Designing a minibinder against a Leifsonia DUF559 protein

Our target is a DUF559 domain-containing protein from an unclassified Leifsonia, and the sequence we use may be just one domain of it. The site is mostly helical, a patch of nonpolar side chains with loops and charged residues around it.

Here is the target: MTTTLHGLRVVSAVEAWCQLATTLAEDDLVVCGDALIRRKEPIATVEQLAAAVASSPRRPGVRSLRSALARVRARTDSPMESVLRLALVRAGLPEPAVNYLIVGPDGEVVAHGDLAYPAAKVVVEYDGDQHRTDARQYYIDVDRLWRIRTMGWEVVRLNRTHMVSDAHEAVRRVRLALALS

And here is the starting binder, 70 residues long: SKLKRLLRIIDLLKEIAKGPDDDDDDDNIEIAYKILQKVIKKFEDDDDDDDEAIEIAKKFGEFLKKIFNK

Structure prediction before any mutation:
Amino acid sequence: MTTTLHGLRVVSAVEAWCQLATTLAEDDLVVCGDALIRRKEPIATVEQLAAAVASSPRRPGVRSLRSALARVRARTDSPMESVLRLALVRAGLPEPAVNYLIVGPDGEVVAHGDLAYPAAKVVVEYDGDQHRTDARQYYIDVDRLWRIRTMGWEVVRLNRTHMVSDAHEAVRRVRLALALS
Amino acid sequence: SKLKRLLRIIDLLKEIAKGPDDDDDDDNIEIAYKILQKVIKKFEDDDDDDDEAIEIAKKFGEFLKKIFNK
């Protein structure tokens, strides 16, 4: 019974995504698709999205669905991460890796779940909590960033204010980091 | 039907706004709100009469907007 109800939820969510193809621009369709196949508690798999698109070749918006399907990426951690990834690519920057693990010399995971350019050793982190008042979290972040930097990585840390005007400032900062690497 | 399609879309946008963590993530909610507004506009620009589905979607949008304080 639980499995049957879960299966119905998956079918409904994937159908909603397919129906959005006639309403949304392709980038928004990608953002919605990424949310469905997200890392934590995914609602669908990329294979389920692909199957739905393949099974309805005459569906209105099917070209947009096929194009979006090629651009969705599994294992994202938030919709804003998807918006940022698409903005970077639209600006002509290389596509970053999603959910890349930066591993320290002792094998411990130092960072994950963000956007990364491993060849350039640039990591891009979006911080949605601009007004965090937890002093403990602040000190953890300072230590973590220091460790990332001592491993040779440049950290581009972004917040909501960098995402305005088509993420112009976010793009500028990432482009600069890539140029200096 | 139009109502069924819009309700499915609203359910998807609820999942986007909520995320896997139920923490107050205003960014997720704002993204869902912006997508919802595009959906509502497309449904209104259709030559159909106003109907219950569009009104439900607009009320959901007002709810999202209150949460992220736009």
């Amino acid at each position: 019974m639980t499995t049957t109800l879960h299966g119905l939820r998956v079918v409904s969510a994937v159908e909603a995504w397919c129906q959005l193809a006639t309403t949304l621009a392709e980038d928004d369709l990608v953002v919605c698709g990424d949310a469905l196949i997200r890392r934590k508690e995914p609602i669908a798999t990329v294979e389920q999205l692909a199957a739905a698109v393949a099974s309805s070749p005459r569906r209105p918006g099917v070209r947009s669905l096929r194009s979006a399907l090629a651009r969705v990426r599994a294992r994202t951690d938030s919709p804003m991460e998807s918006v940022l990834r698409l903005a970077l690519v639209r600006a002509g920057l290389p596509e970053p890796a999603v959910n890349y693990l930066i591993v320290g010399p002792d094998g411990e995971v130092v960072a994950h779940g963000d956007l990364a350019y491993p060849a350039a050793k640039v990591v891009v982190e979006y911080d949605g909590d601009q007004h965090r008042t937890d002093a403990r979290q602040y000190y953890i972040d300072v230590d973590r960033l220091w460790r990332i930097r001592t491993m040779g990585w440049e950290v581009v840390r972004l917040n909501r204010t960098h995402m305005v005007s088509d993420a112009h400032e976010a793009v500028r900062r990432v482009r600069l980091a890539l140029a200096l690497s | 039907s139009k109502l069924k399609r819009l309700l499915r879309i609203i359910d998807l946008l609820k999942e986007i706004a909520k995320g896997p963590d139920d923490d107050d993530d205003d960014d997720n909610i704002e993204i869902a709100y912006k997508i919802l507004q595009k959906v509502i506009k497309k449904f209104e620009d259709d030559d159909d009469d106003d109907d219950e589905a569009i009104e439900i979607a607009k009320k959901f949008g007002e709810f999202l907007k209150k949460i992220f304080n736009k």

Nobody has measured binding here, so every structure and effect I describe is a computed prediction.

The binder meets the site with two helices and the loop between them. Its first helix presents I9, L12 and I16, and its second presents I31, I35 and V39, with charged residues alongside. Each variant is made from the best design so far and compared with it.

1. We begin with K38L, in the binder's second helix, where the lysine lies against target D28 and forms a salt bridge with it. Introduced into the binder, K38L gives a predicted affinity that is severely compromised. The leucine finds target L24 instead, and binder P20 loses touch with target R38. A new nonpolar contact seems to be poor compensation for the charge pair.

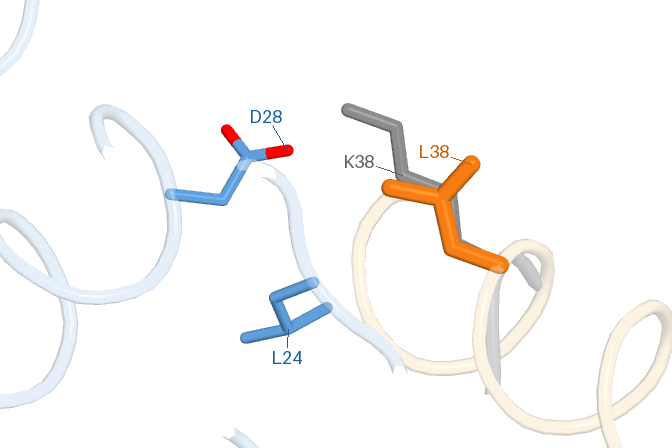
K38L beside target L24 and D28, with the old side chain in gray, the new one in orange and the target's residues in blue. The close-ups each come from a single predicted structure, whose polar contacts are dashed; the text follows the consensus of the predictions, so the two can differ.

2. Next door, V39L replaces a valine that rests on target T23. Probably, this leaves the binder holding the target much less tightly. The variant cannot be placed on the target with confidence, so we have no new contacts to read. The longer side chain may not fit, but that is a guess.

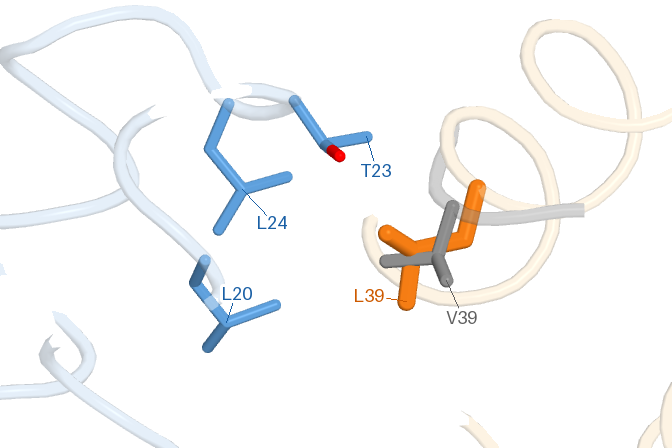
V39L, shown with target L20, T23 and L24.

3. R5W takes us to the first helix, where the arginine lies against target Q19. The predicted consequence for complex formation is a loss. The tryptophan still touches Q19 and adds a hydrogen bond to it. Elsewhere, binder E15 gains a backbone hydrogen bond with target R38 and binder K38 reaches target L24, while binder R8 leaves target E15. The bulky ring may shift how the helix sits, though the contacts do not clearly explain the result.

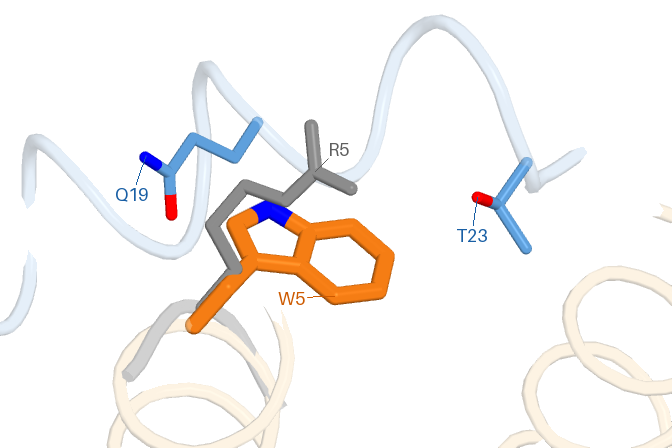
R5W, with target Q19 and T23.

4. I9L swaps the isoleucine that touches target L20 for its isomer. In the binder, this substitution gives a computed affinity that is essentially conserved. Leucine keeps the L20 contact while its neighbours rearrange: binder R8 moves from target E15 to Q19, which binder R5 releases, and binder L12 trades target A16 for C32. Either side chain apparently covers L20 well enough. With nothing gained, we keep the starting design.

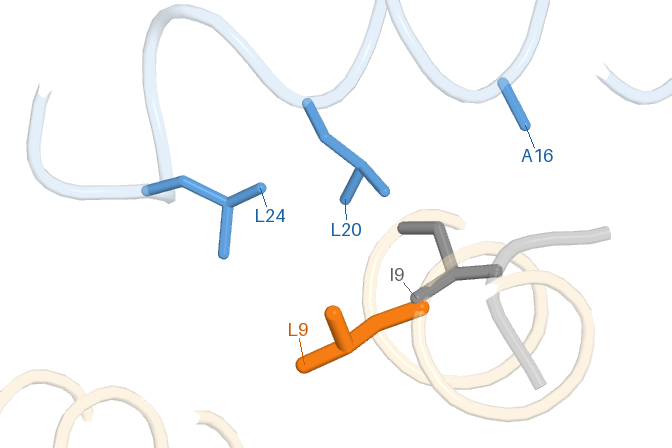
I9L among target A16, L20 and L24.

5. Back in the second helix, I35Y replaces an isoleucine that sits on target L24 and C32. We can expect this to leave the binder gripping the target far more tightly. The tyrosine keeps both contacts, extends to target V31 and D28, and forms a hydrogen bond with D28. Binder K38 also settles against target L24. The likely reason is that the ring covers more nonpolar surface while its hydroxyl finds a polar partner. This becomes the best design so far, and we carry I35Y forward.

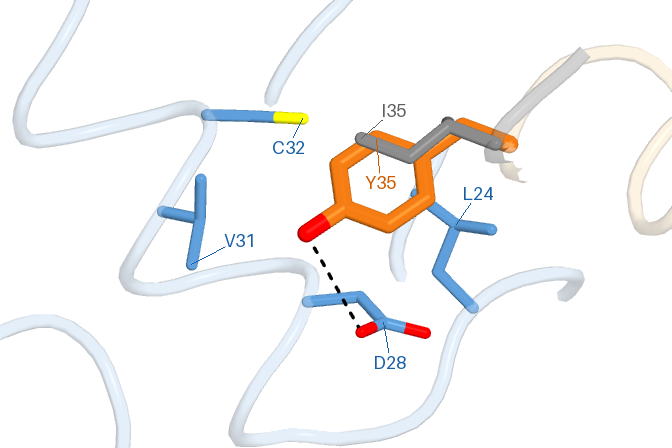
I35Y, with target L24, D28, V31 and C32.

6. I16F puts a ring in the first helix, where the isoleucine touches target C32 and A35. For complex formation, the modelled consequence is a large loss. Phenylalanine keeps those partners and also touches target V31 and P79. But the salt bridges from binder E15 to target R38 and from binder D21 to target K40 disappear, as does the hydrogen bond from binder Y35 to target D28. The ring seems to make room for itself at the expense of the surrounding polar contacts.

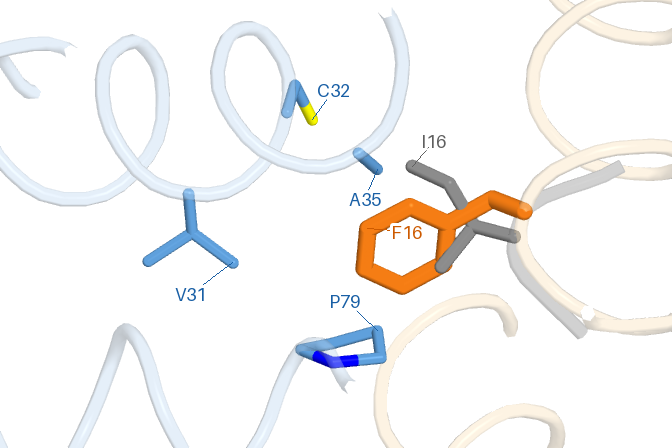
I16F amid target V31, C32, A35 and P79.

7. R5E reverses the charge of the binder residue lying on target Q19. Once it is introduced, predicted affinity is about the same. The glutamate rests on Q19 too, and since that partner is neutral, the sign of the charge plausibly matters little. We keep the arginine.

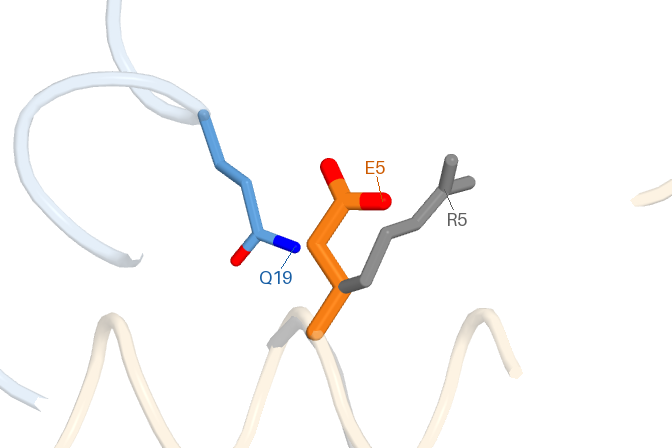
R5E next to target Q19.

8. E30R reverses a charge in the second helix, where the glutamate forms a salt bridge with target R160. Probably, it leaves the binder attached about as tightly as before. Yet the new arginine puts a positive charge close to R160, so the contacts do not explain the outcome. Perhaps these flexible side chains are screened by water, and binder D27 still pairs with R160. The glutamate stays.

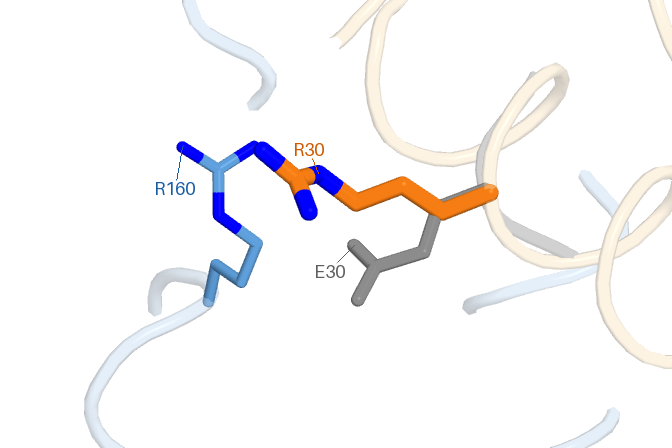
E30R next to target R160.

9. L12H changes a first-helix leucine that nestles against target A16, W17 and L36. Its predicted effect on complex formation is a heavy loss. No reliable bound arrangement emerges for this variant. I would infer that a polar imidazole is a poor match for such a hydrophobic spot, where it would shed water with little in return.

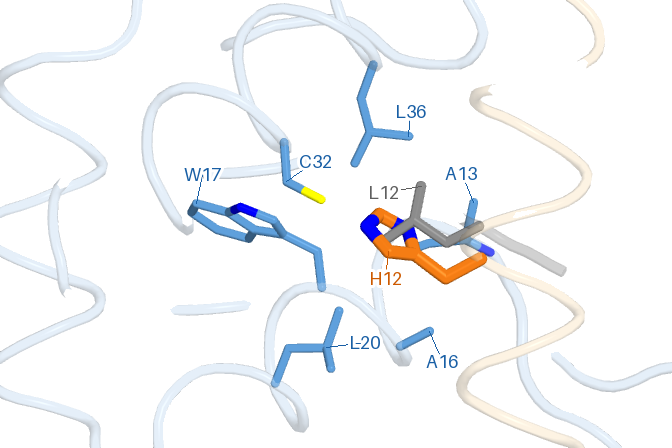
L12H among target A13, A16, W17, L20, C32 and L36.

10. I9S returns to the binder's isoleucine on target L20. With this substitution, modelled affinity is badly compromised. The serine only grazes L20. Since leucine is tolerated here, the position seems to need nonpolar bulk more than any particular branching.

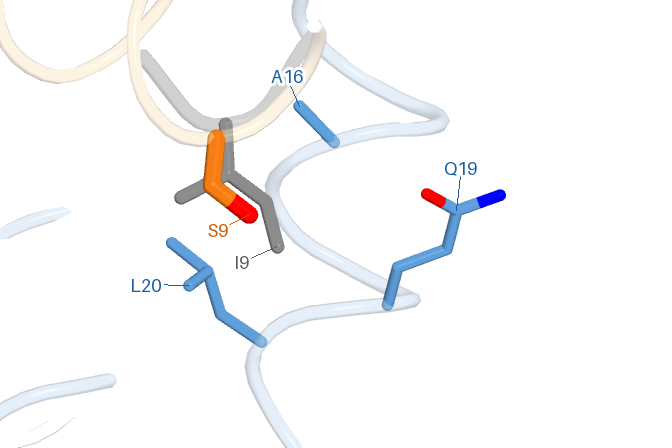
I9S, with target A16, Q19 and L20.

11. Y35V replaces the tyrosine that spans target L24, D28, V31 and C32 and hydrogen-bonds to D28. The prediction is a binder that holds the target far less tightly. Valine reaches only L24 and C32, as the original isoleucine does. Binder L12 also loses target W17, and binder E15 its salt bridge to target R38, although binder R8 gains a hydrogen bond to target Q19. This supports the value of tyrosine's reach, without separating the ring's contribution from the hydroxyl's.

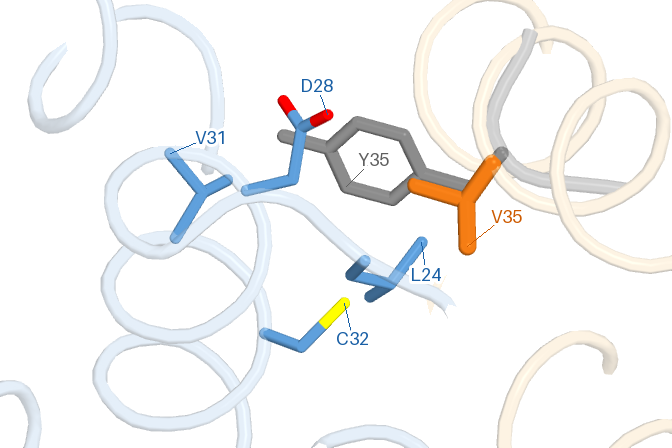
Y35V, shown with target L24, D28, V31 and C32.

12. I31G removes a second-helix side chain that lies on target P79 and M80. The computed consequence for the complex is a large loss. The binder's placement becomes too uncertain for us to assign contacts. Glycine both takes away nonpolar surface and tends to destabilize a helix, and either could be responsible.

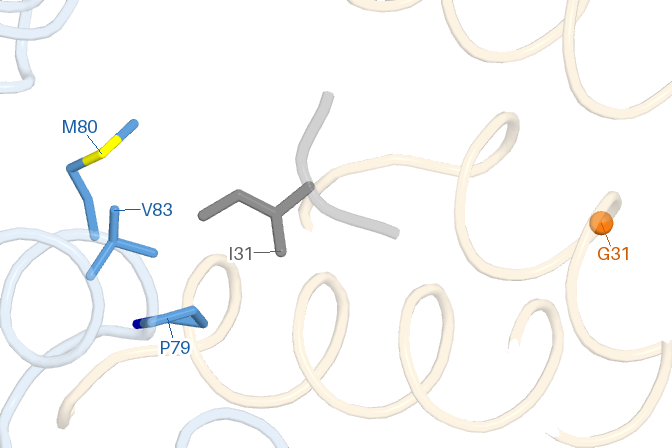
I31G, with the variant laid onto the earlier design's pose, beside target P79, M80 and V83.

13. R5N puts a short, neutral amide in place of the arginine on target Q19. Introduced into the binder, it leaves expected affinity largely conserved. The asparagine touches Q19 and hydrogen-bonds to it, and binder I9 picks up target A16 and Q19. Neither this variant nor the tryptophan one comes out ahead with that hydrogen bond, so it is probably worth little. Again we keep the arginine.

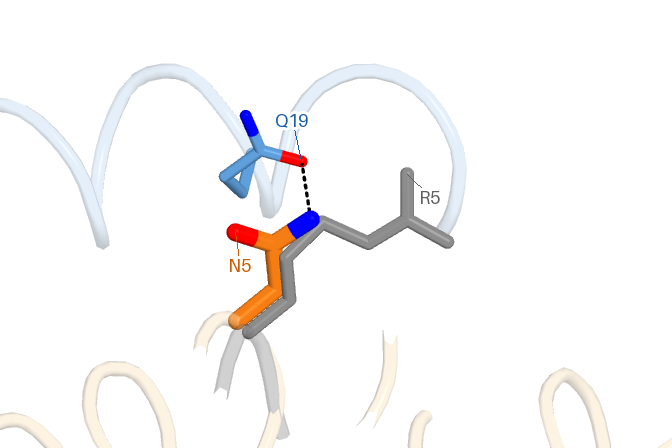
R5N beside target Q19.

14. E15Q neutralizes a first-helix glutamate that forms salt bridges with target R9 and R38 and leans on target I43. In the prediction, the binder holds on about as tightly. Glutamine keeps the I43 contact and gives up both salt bridges. Those charge pairs may gain little over interacting with water. This substitution is not carried forward.

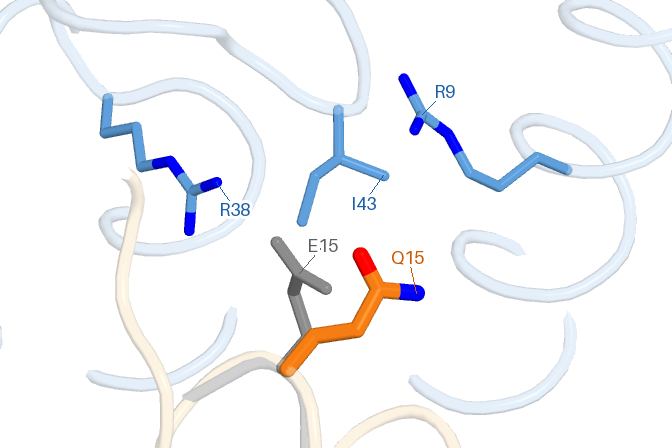
E15Q, with target R9, R38 and I43.

15. D26P sits near the start of the second helix, where the aspartate only brushes target R160. The predicted consequence for complex formation is a gain. Proline hardly reaches R160 either, so the contacts offer no explanation. Proline often suits the first turn of a helix, and it may stiffen this end of a run of aspartates or ease the repulsion among them. We keep it.

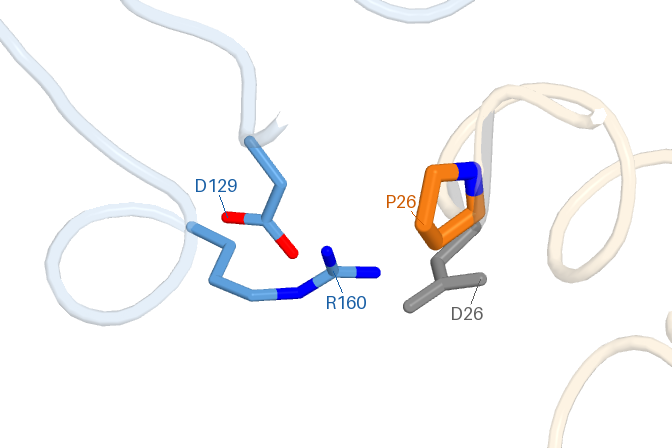
D26P, with target D129 and R160.

That makes I35Y+D26P the best design overall. It is predicted to bind far better than the starting design, and its interface is modelled with confidence.

Here is its sequence: SKLKRLLRIIDLLKEIAKGPDDDDDPDNIEIAYKYLQKVIKKFEDDDDDDDEAIEIAKKFGEFLKKIFNK

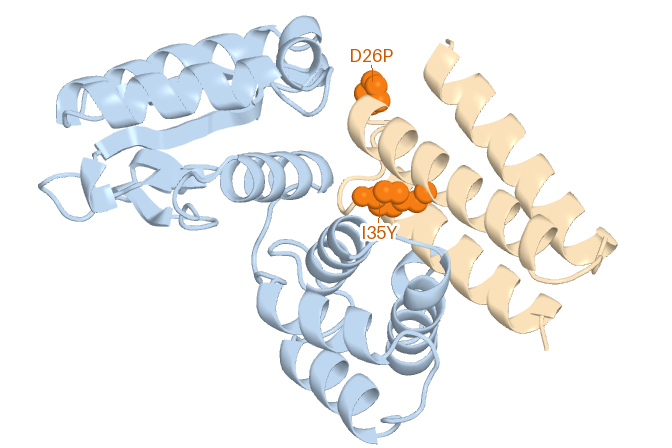
The whole final complex, with the target in pale blue, the binder in pale orange and the side chains changed by I35Y+D26P as orange spheres.

So what does this target want from a binder? The predictions favor a hydrophobic core shared between two helices. On the first, that means leucine at position 12 against target A16, W17 and L36, isoleucine or leucine at 9 against target L20, and isoleucine at 16 against target C32 and A35. On the second, it means isoleucine at 31 against target P79 and M80, and tyrosine at 35 across target L24, V31 and C32.

Among the polar partners probed, target D28 appears to matter most, taking a hydrogen bond from binder Y35 and a salt bridge from binder K38. The charges at binder positions 5, 15 and 30 look negotiable, at least one at a time. Proline is favored at 26, perhaps for its effect on the backbone. Binder D27, which meets target M80, Y126 and R160, is never varied, so its importance remains open.

The predictions argue against small or polar replacements at binder positions 9, 12 and 31, against shrinking the tyrosine at 35, and against trading the lysine at 38 for leucine. They also disfavor phenylalanine at 16, tryptophan at 5 and leucine at 39, even though V39 is no longer a clear contact in the final complex. Extra size appears to pay where the target has room for it and the neighbouring contacts survive.